# Redesigning a nanobody against an HPr domain-containing protein

Target, an HPr domain-containing protein from Bacillaceae: MKEIMSANVIILNKFNMKKMLEIYQTAKQFKGSTYLYCRHRAVDAENLPKLVSFLLTLESGSMVKIIAEGEDVSKHLDGIQSICTSDISLMQKSKKHFLNTSETFQI

Starting nanobody, numbered sequentially like the target: QVQLVESGGGLVQAGGSLRLSCAASGISNLPVAYAWYRQDPGKQRALVARISSKGSTDYDDSVKGRFTISRDNAKNTVHLQMNSLKPEDTAVYYCNAYVLVRDRNYWGQGTQVTVSS

Folding the sequences together gives this model.
């Protein structure tokens, strides 16, 4: 069953290129989608040039939303947190979104 | 302001086909997952088919092999091709769009599908 989970983080330090590449590879290996979002800009973490450009423009104090769509999204977000432990605030995960249960509309 | 407009419903004989379309306006270049739901009188809406932001699909068991969901990102449209229709497929069908980065669902007004014996 596909799930959607997001996490809000505050950027504490600039990422080095090694960490940017690790985020990219983690997203490439994930069975699903990973997006980062800040100030009305969204980037697909599987697009390396755009991911690097997005991350390089982040300043300390920026709030970034990380969104995962797929299976085992909580574990996937934990993996991203482990790469960035010293560079972000503690990842504050948001609610999961299940397309077939939480989106039922009553008339 | 996001709007979803369904079309393509109608009356069809059993065994026939219909193609539902949903045009989404007001969605920029953000990642979107689409779905089709059905609603029977007096019941909650039920998932029929869904398509992820990257095109992965999933179907209710009752429609597998007969229905196909597809999307056209250039036109911000989603479609449901309904083949081999049965009287039990009769329902109001709703288009749903979930904008991932905004954690927001949007719904259409619904389109009636009626399958006669």

All structures and binding effects described here were predicted by computation; none was measured experimentally.

## Trial 1: K54H

The K54H substitution severely compromised predicted affinity relative to the starting design, which remained the current lead. In CDR2, K54 had rested against target S33 and formed salt bridges with target D44 and E46. Histidine, shorter and mostly uncharged, probably could not replace those bridges, and no reliable binding pose emerged.

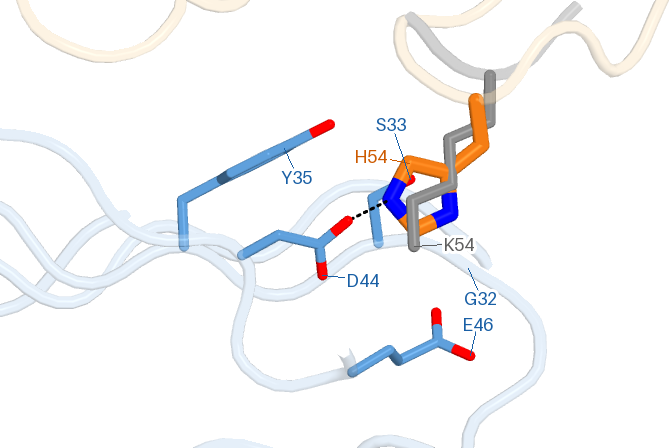
K54H near target S33, D44 and E46, with the old side chain gray, the new one orange and target residues blue. Dashes in these pictures mark polar contacts in a single prediction; some don't hold up in repeat predictions, and the text doesn't count them.

## Trial 2: L30A

The L30A variant's computed affinity was far below the current lead's. L30 in CDR1 had only grazed target Y37, yet the alanine variant could not be placed confidently. So light a contact did not explain the loss; leucine's bulk may have supported the loop.

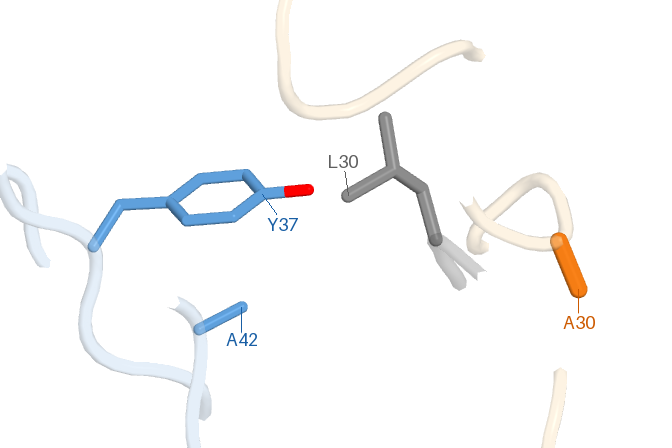
L30A beside target Y37 and A42.

## Trial 3: Y98F

The Y98F mutant was expected to bind more avidly than the current lead, and replaced it. Both rings at this CDR3 position packed against target I4 and H97, so the contacts alone did not explain the gain. Removing the hydroxyl may have avoided the cost of partly burying a polar group.

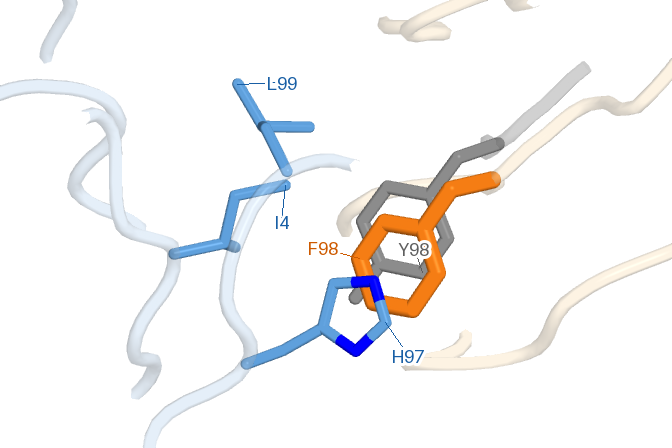
Y98F with target I4, H97 and L99.

## Trial 4: K54S

The K54S variant was predicted to show much weaker binding than the current lead. Serine offered neither lysine's charge nor its reach toward target D44 and E46, and the model found no convincing complex. Polarity alone was apparently insufficient.

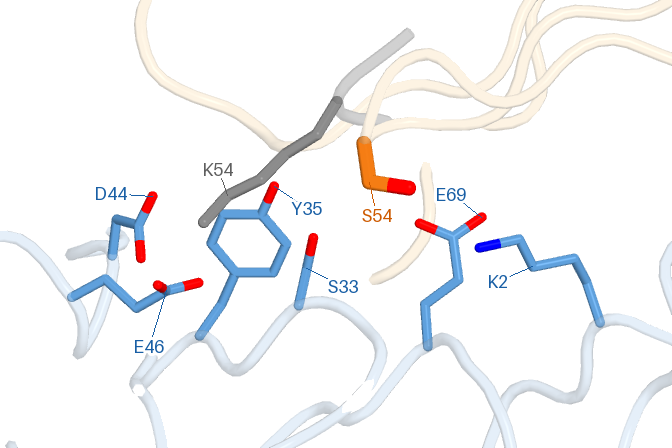
K54S near target S33, D44 and E46.

## Trial 5: P31Q

The P31Q substitution left predicted affinity about the same and was not kept. P31 in CDR1 had lain against target Y35 and A42; glutamine retained only Y35. The pose shifted, bringing binder R50 against target K2 and binder K54 against target Y35, while binder Q44 lost its packing with target T104. These changes may have cancelled out.

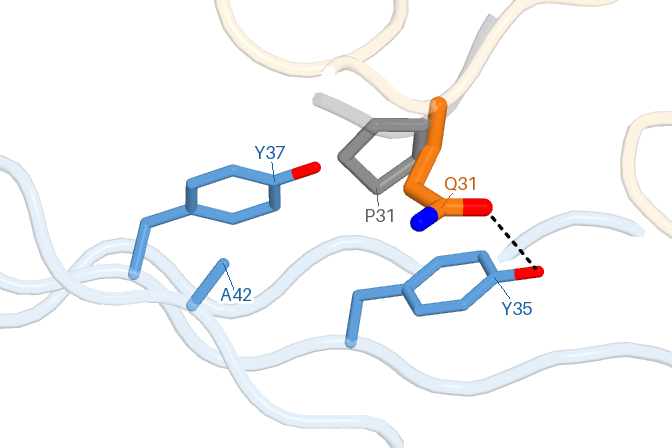
P31Q with target Y35, Y37 and A42.

## Trial 6: N105Y

The N105Y variant's modelled affinity seemed to match that of the current lead, which stayed. N105 in CDR3 had brushed target H97, whereas tyrosine packed against target L99. Binder S52 also met target M1, and binder D103 gained packing and a hydrogen bond with target H97. The added contacts brought no evident benefit.

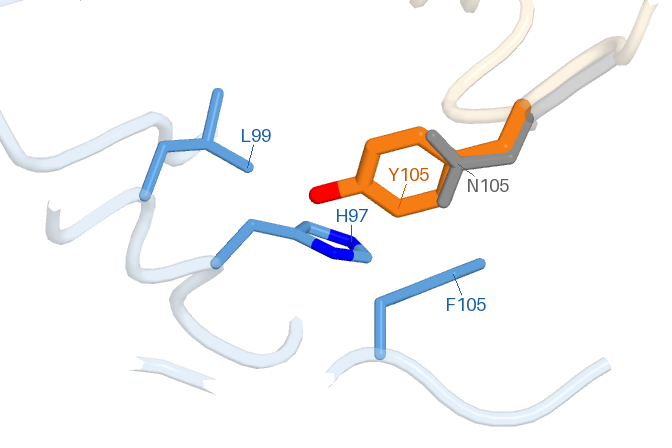
N105Y near target H97, L99 and F105.

## Trial 7: K54F

The K54F mutant was expected to bind far less avidly than the current lead. Phenylalanine supplied bulk but no charge to pair with target D44 and E46, and gave no dependable pose. Together with histidine and serine, it suggested that this acidic patch needed a positive partner.

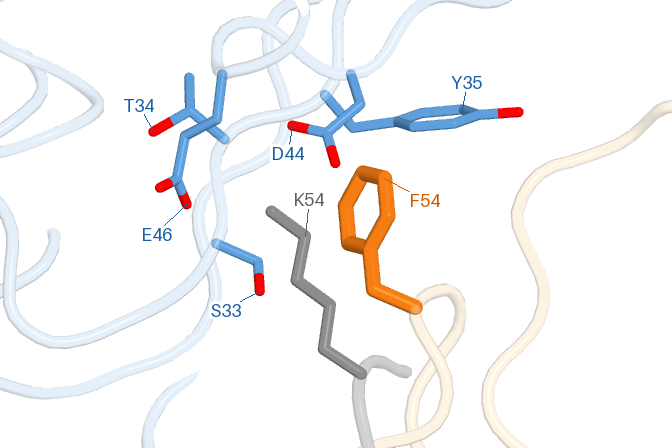
K54F beside target S33, D44 and E46.

## Trial 8: R50F

The R50F variant showed predicted binding on par with the current lead and was set aside. R50 in CDR2 had packed against target L99 and hydrogen-bonded to its backbone. Phenylalanine preserved only the packing, and binder Q44 no longer rested on target T104. The hydrogen bond appeared dispensable, or was offset by hydrophobic contact.

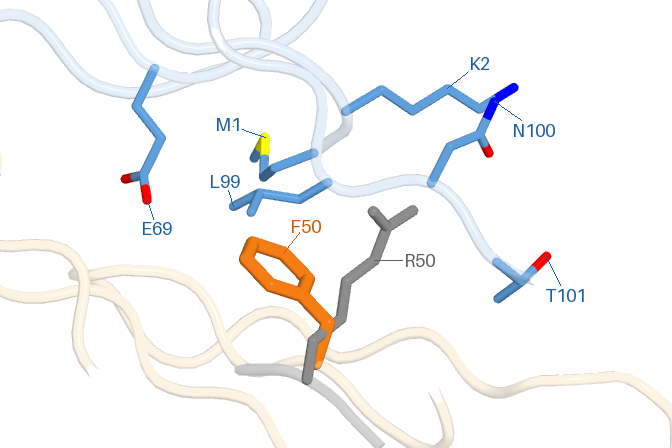
R50F with target K2, E69 and L99.

## Trial 9: S53R

The S53R substitution sharply reduced predicted affinity relative to the current lead. S53 in CDR2 had nestled against target Y35 and hydrogen-bonded to both Y35 and E69, with a backbone hydrogen bond to E69 as well. Arginine yielded no credible pose, perhaps being too large despite its complementary charge.

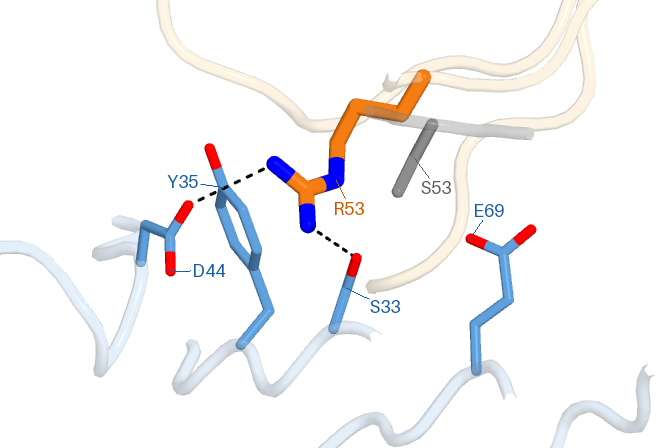
S53R near target Y35, D44 and E69.

## Trial 10: S53H

The S53H variant's computed affinity was much lower than the current lead's, and its placement was uncertain. Histidine can form hydrogen bonds, but its ring probably could not reproduce the geometry of serine's small hydroxyl beside target Y35 and E69.

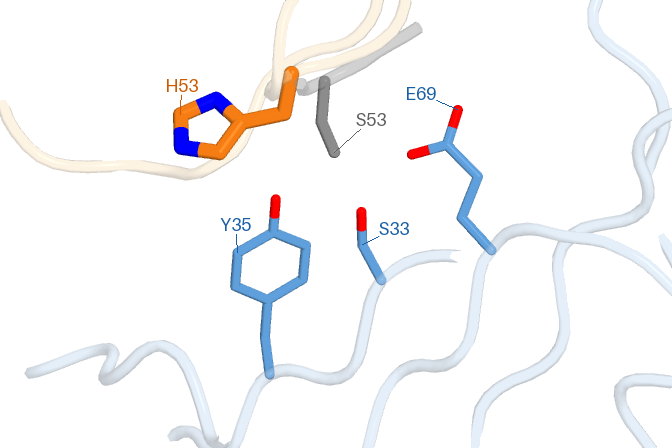
S53H with target S33, Y35 and E69.

## Trial 11: S53G

The S53G mutant was predicted to bind much less tightly than the current lead, with no trustworthy pose. Glycine could not have crowded target Y35 or E69, so excess size was not the whole explanation at this position. Losing the hydroxyl likely mattered, possibly along with added loop flexibility.

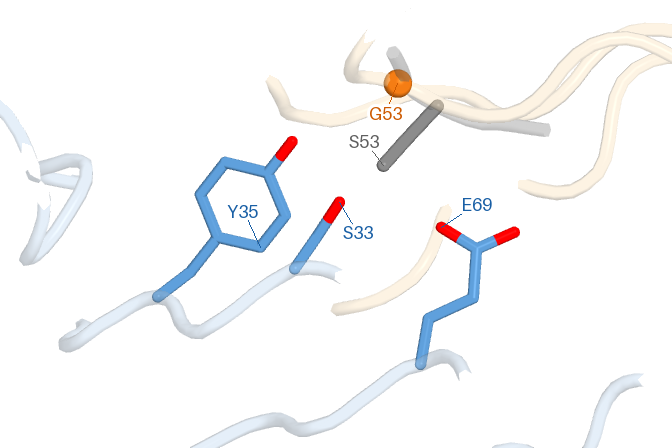
S53G beside target S33, Y35 and E69.

## Trial 12: L100S

The L100S variant was expected to show far weaker binding than the current lead. L100 in CDR3 had sat among I4, Y35, I67 and E69 on the target's strands. Small, polar serine presumably could not cover this largely hydrophobic surface, and the complex could not be modelled with confidence.

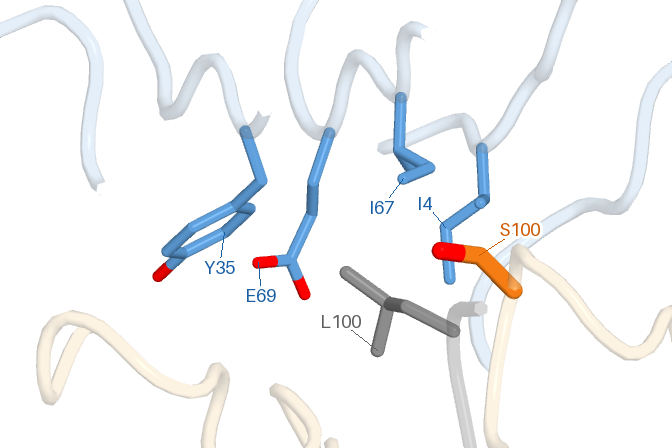
L100S laid onto the earlier design's pose, with target I4, Y35, I67 and E69.

## Trial 13: N105T

The N105T substitution spared predicted affinity but did not displace the current lead. Threonine gave up asparagine's faint touch on target H97 and made no lasting contact, while binder D103 gained a hydrogen bond to that histidine. Binder position 105 seemed to contribute little.

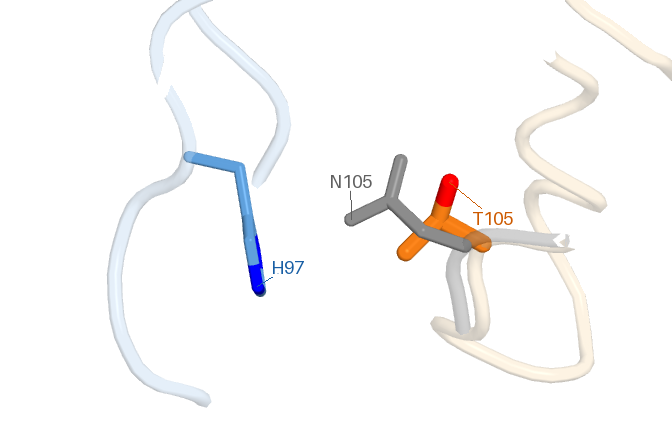
N105T near target H97.

## Trial 14: L30Y

The L30Y variant's modelled affinity was higher than the current lead's, and the substitution was carried forward with Y98F. Where leucine had skimmed target Y37, tyrosine packed against it, although binder P31 lost contact with target A42. Considered alongside alanine, this suggested that a large side chain suited the position, with aromatic packing a plausible bonus.

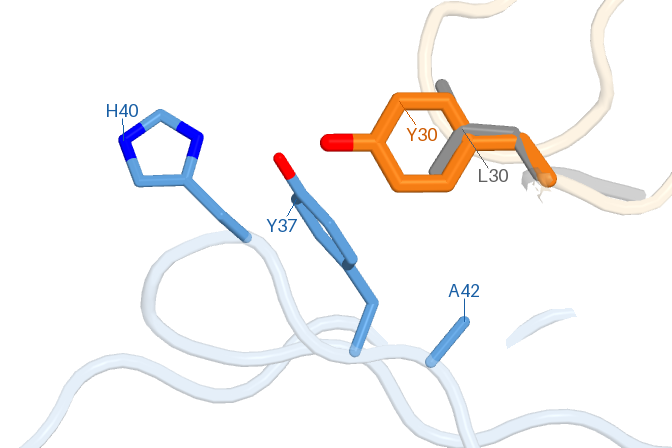
L30Y with target Y37, H40 and A42.

## Trial 15: S53I

The S53I mutant was expected to bind far less avidly than the current lead. Branched, nonpolar isoleucine could not supply serine's side-chain hydrogen bonds at target Y35 and E69, and no reliable pose was found. Every replacement pointed toward a need for a compact hydroxyl.

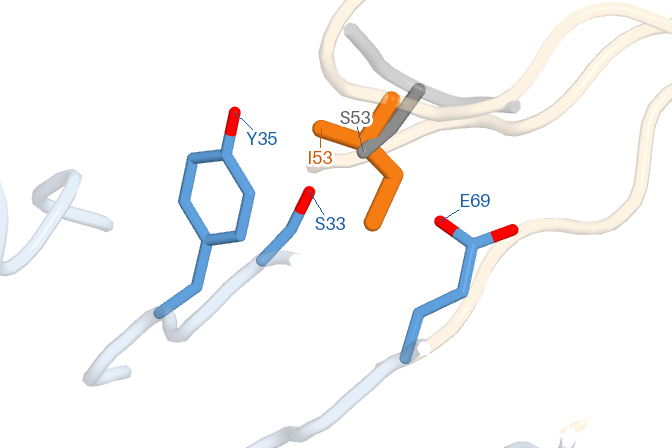
S53I near target S33, Y35 and E69.

## Trial 16: R102Y

The R102Y variant showed stronger predicted binding than the current lead and succeeded it. R102 in CDR3 had made no persistent contact, and tyrosine only brushed target Y37 and K65. However, binder Y30 now packed against target H40 and A42 and hydrogen-bonded to the H40 backbone. The benefit may therefore have been indirect, through better seating of CDR1.

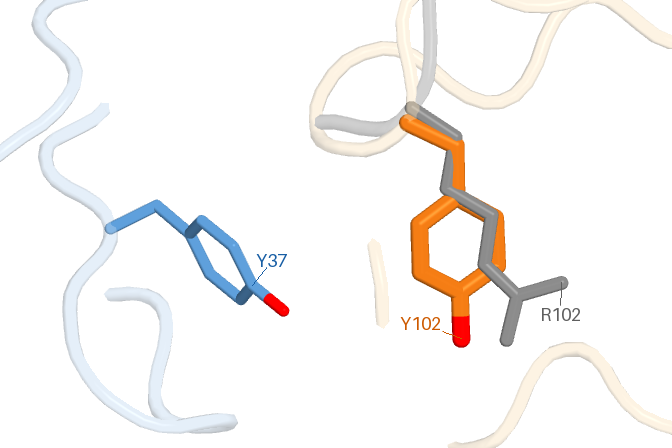
R102Y beside target Y37.

## Trial 17: N105S

The N105S substitution made little difference to predicted affinity and was not adopted. In the current lead, N105 had no stable target contact. Serine lightly touched target H97 and Q106, while binder V101 lost its packing against target I67. Again, position 105 appeared permissive.

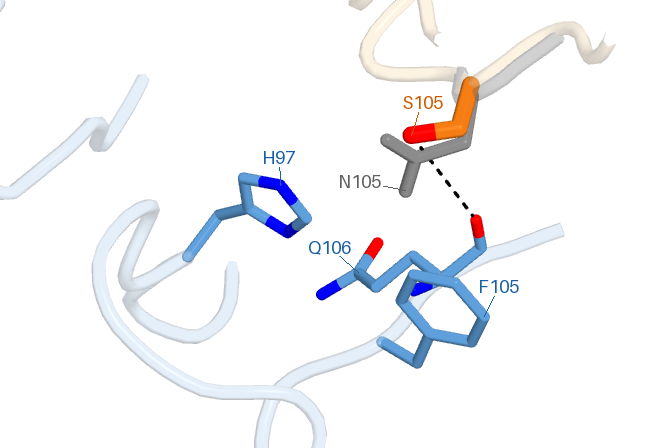
N105S with target H97, F105 and Q106.

## Trial 18: S56D

The S56D variant's computed affinity was about that of the current lead, which was retained. S56 in CDR2 had hydrogen-bonded to target K2. Aspartate formed no salt bridge with that lysine and merely grazed target M1, while binder V101 lost contact with target I67. Neither lost interaction seemed essential.

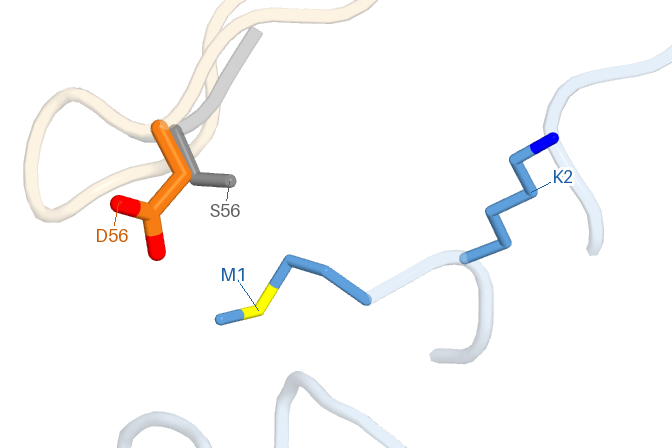
S56D near target M1 and K2.

## Trial 19: P31V

The P31V mutant was predicted to bind far more weakly than the current lead. Proline had rested against target Y35, whereas valine produced no convincing pose. The contacts did not explain why glutamine had been tolerated in an earlier lead; valine's branching near the backbone, or the new neighbor Y30, may have mattered.

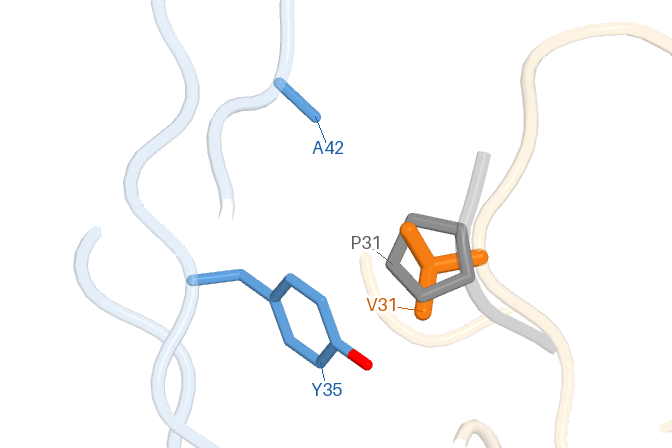
P31V beside target Y35 and A42.

## The final design and what the target wants

The best design was L30Y + Y98F + R102Y. Its predicted binding was far better than the starting nanobody's, and its interface was modelled with moderate confidence.

Final sequence: QVQLVESGGGLVQAGGSLRLSCAASGISNYPVAYAWYRQDPGKQRALVARISSKGSTDYDDSVKGRFTISRDNAKNTVHLQMNSLKPEDTAVYYCNAFVLVYDRNYWGQGTQVTVSS

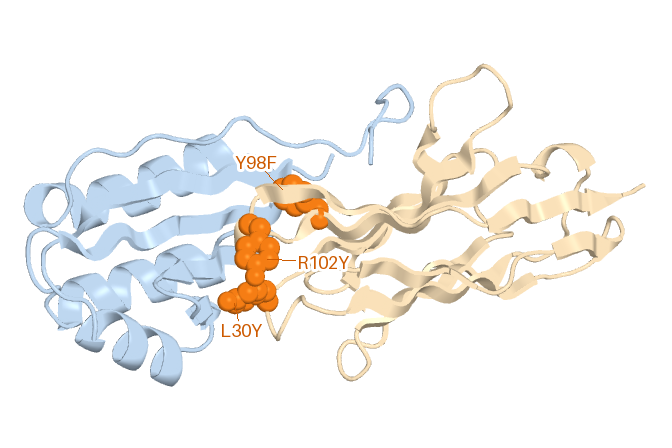
The final complex, with the target pale blue, the binder pale orange and side chains that differ from the start as orange spheres.

The predictions favored preserving three binder anchors: a small hydroxyl at S53 for target Y35 and E69, a long positive side chain at K54 for target D44 and E46, and hydrophobic bulk at L100 for the patch around target I4, Y35 and I67.

Around these anchors, they favored aromatic rings: binder F98 against target I4 and H97, binder Y30 against target Y37, H40 and A42, and binder Y102 at the edge of the interface. The substitutions tried at binder positions 50, 56 and 105 made little difference, even when contacts were added.

The predictions argued against replacing binder S53, removing the charge at 54, shrinking 30 to alanine or 100 to serine, and placing valine at 31.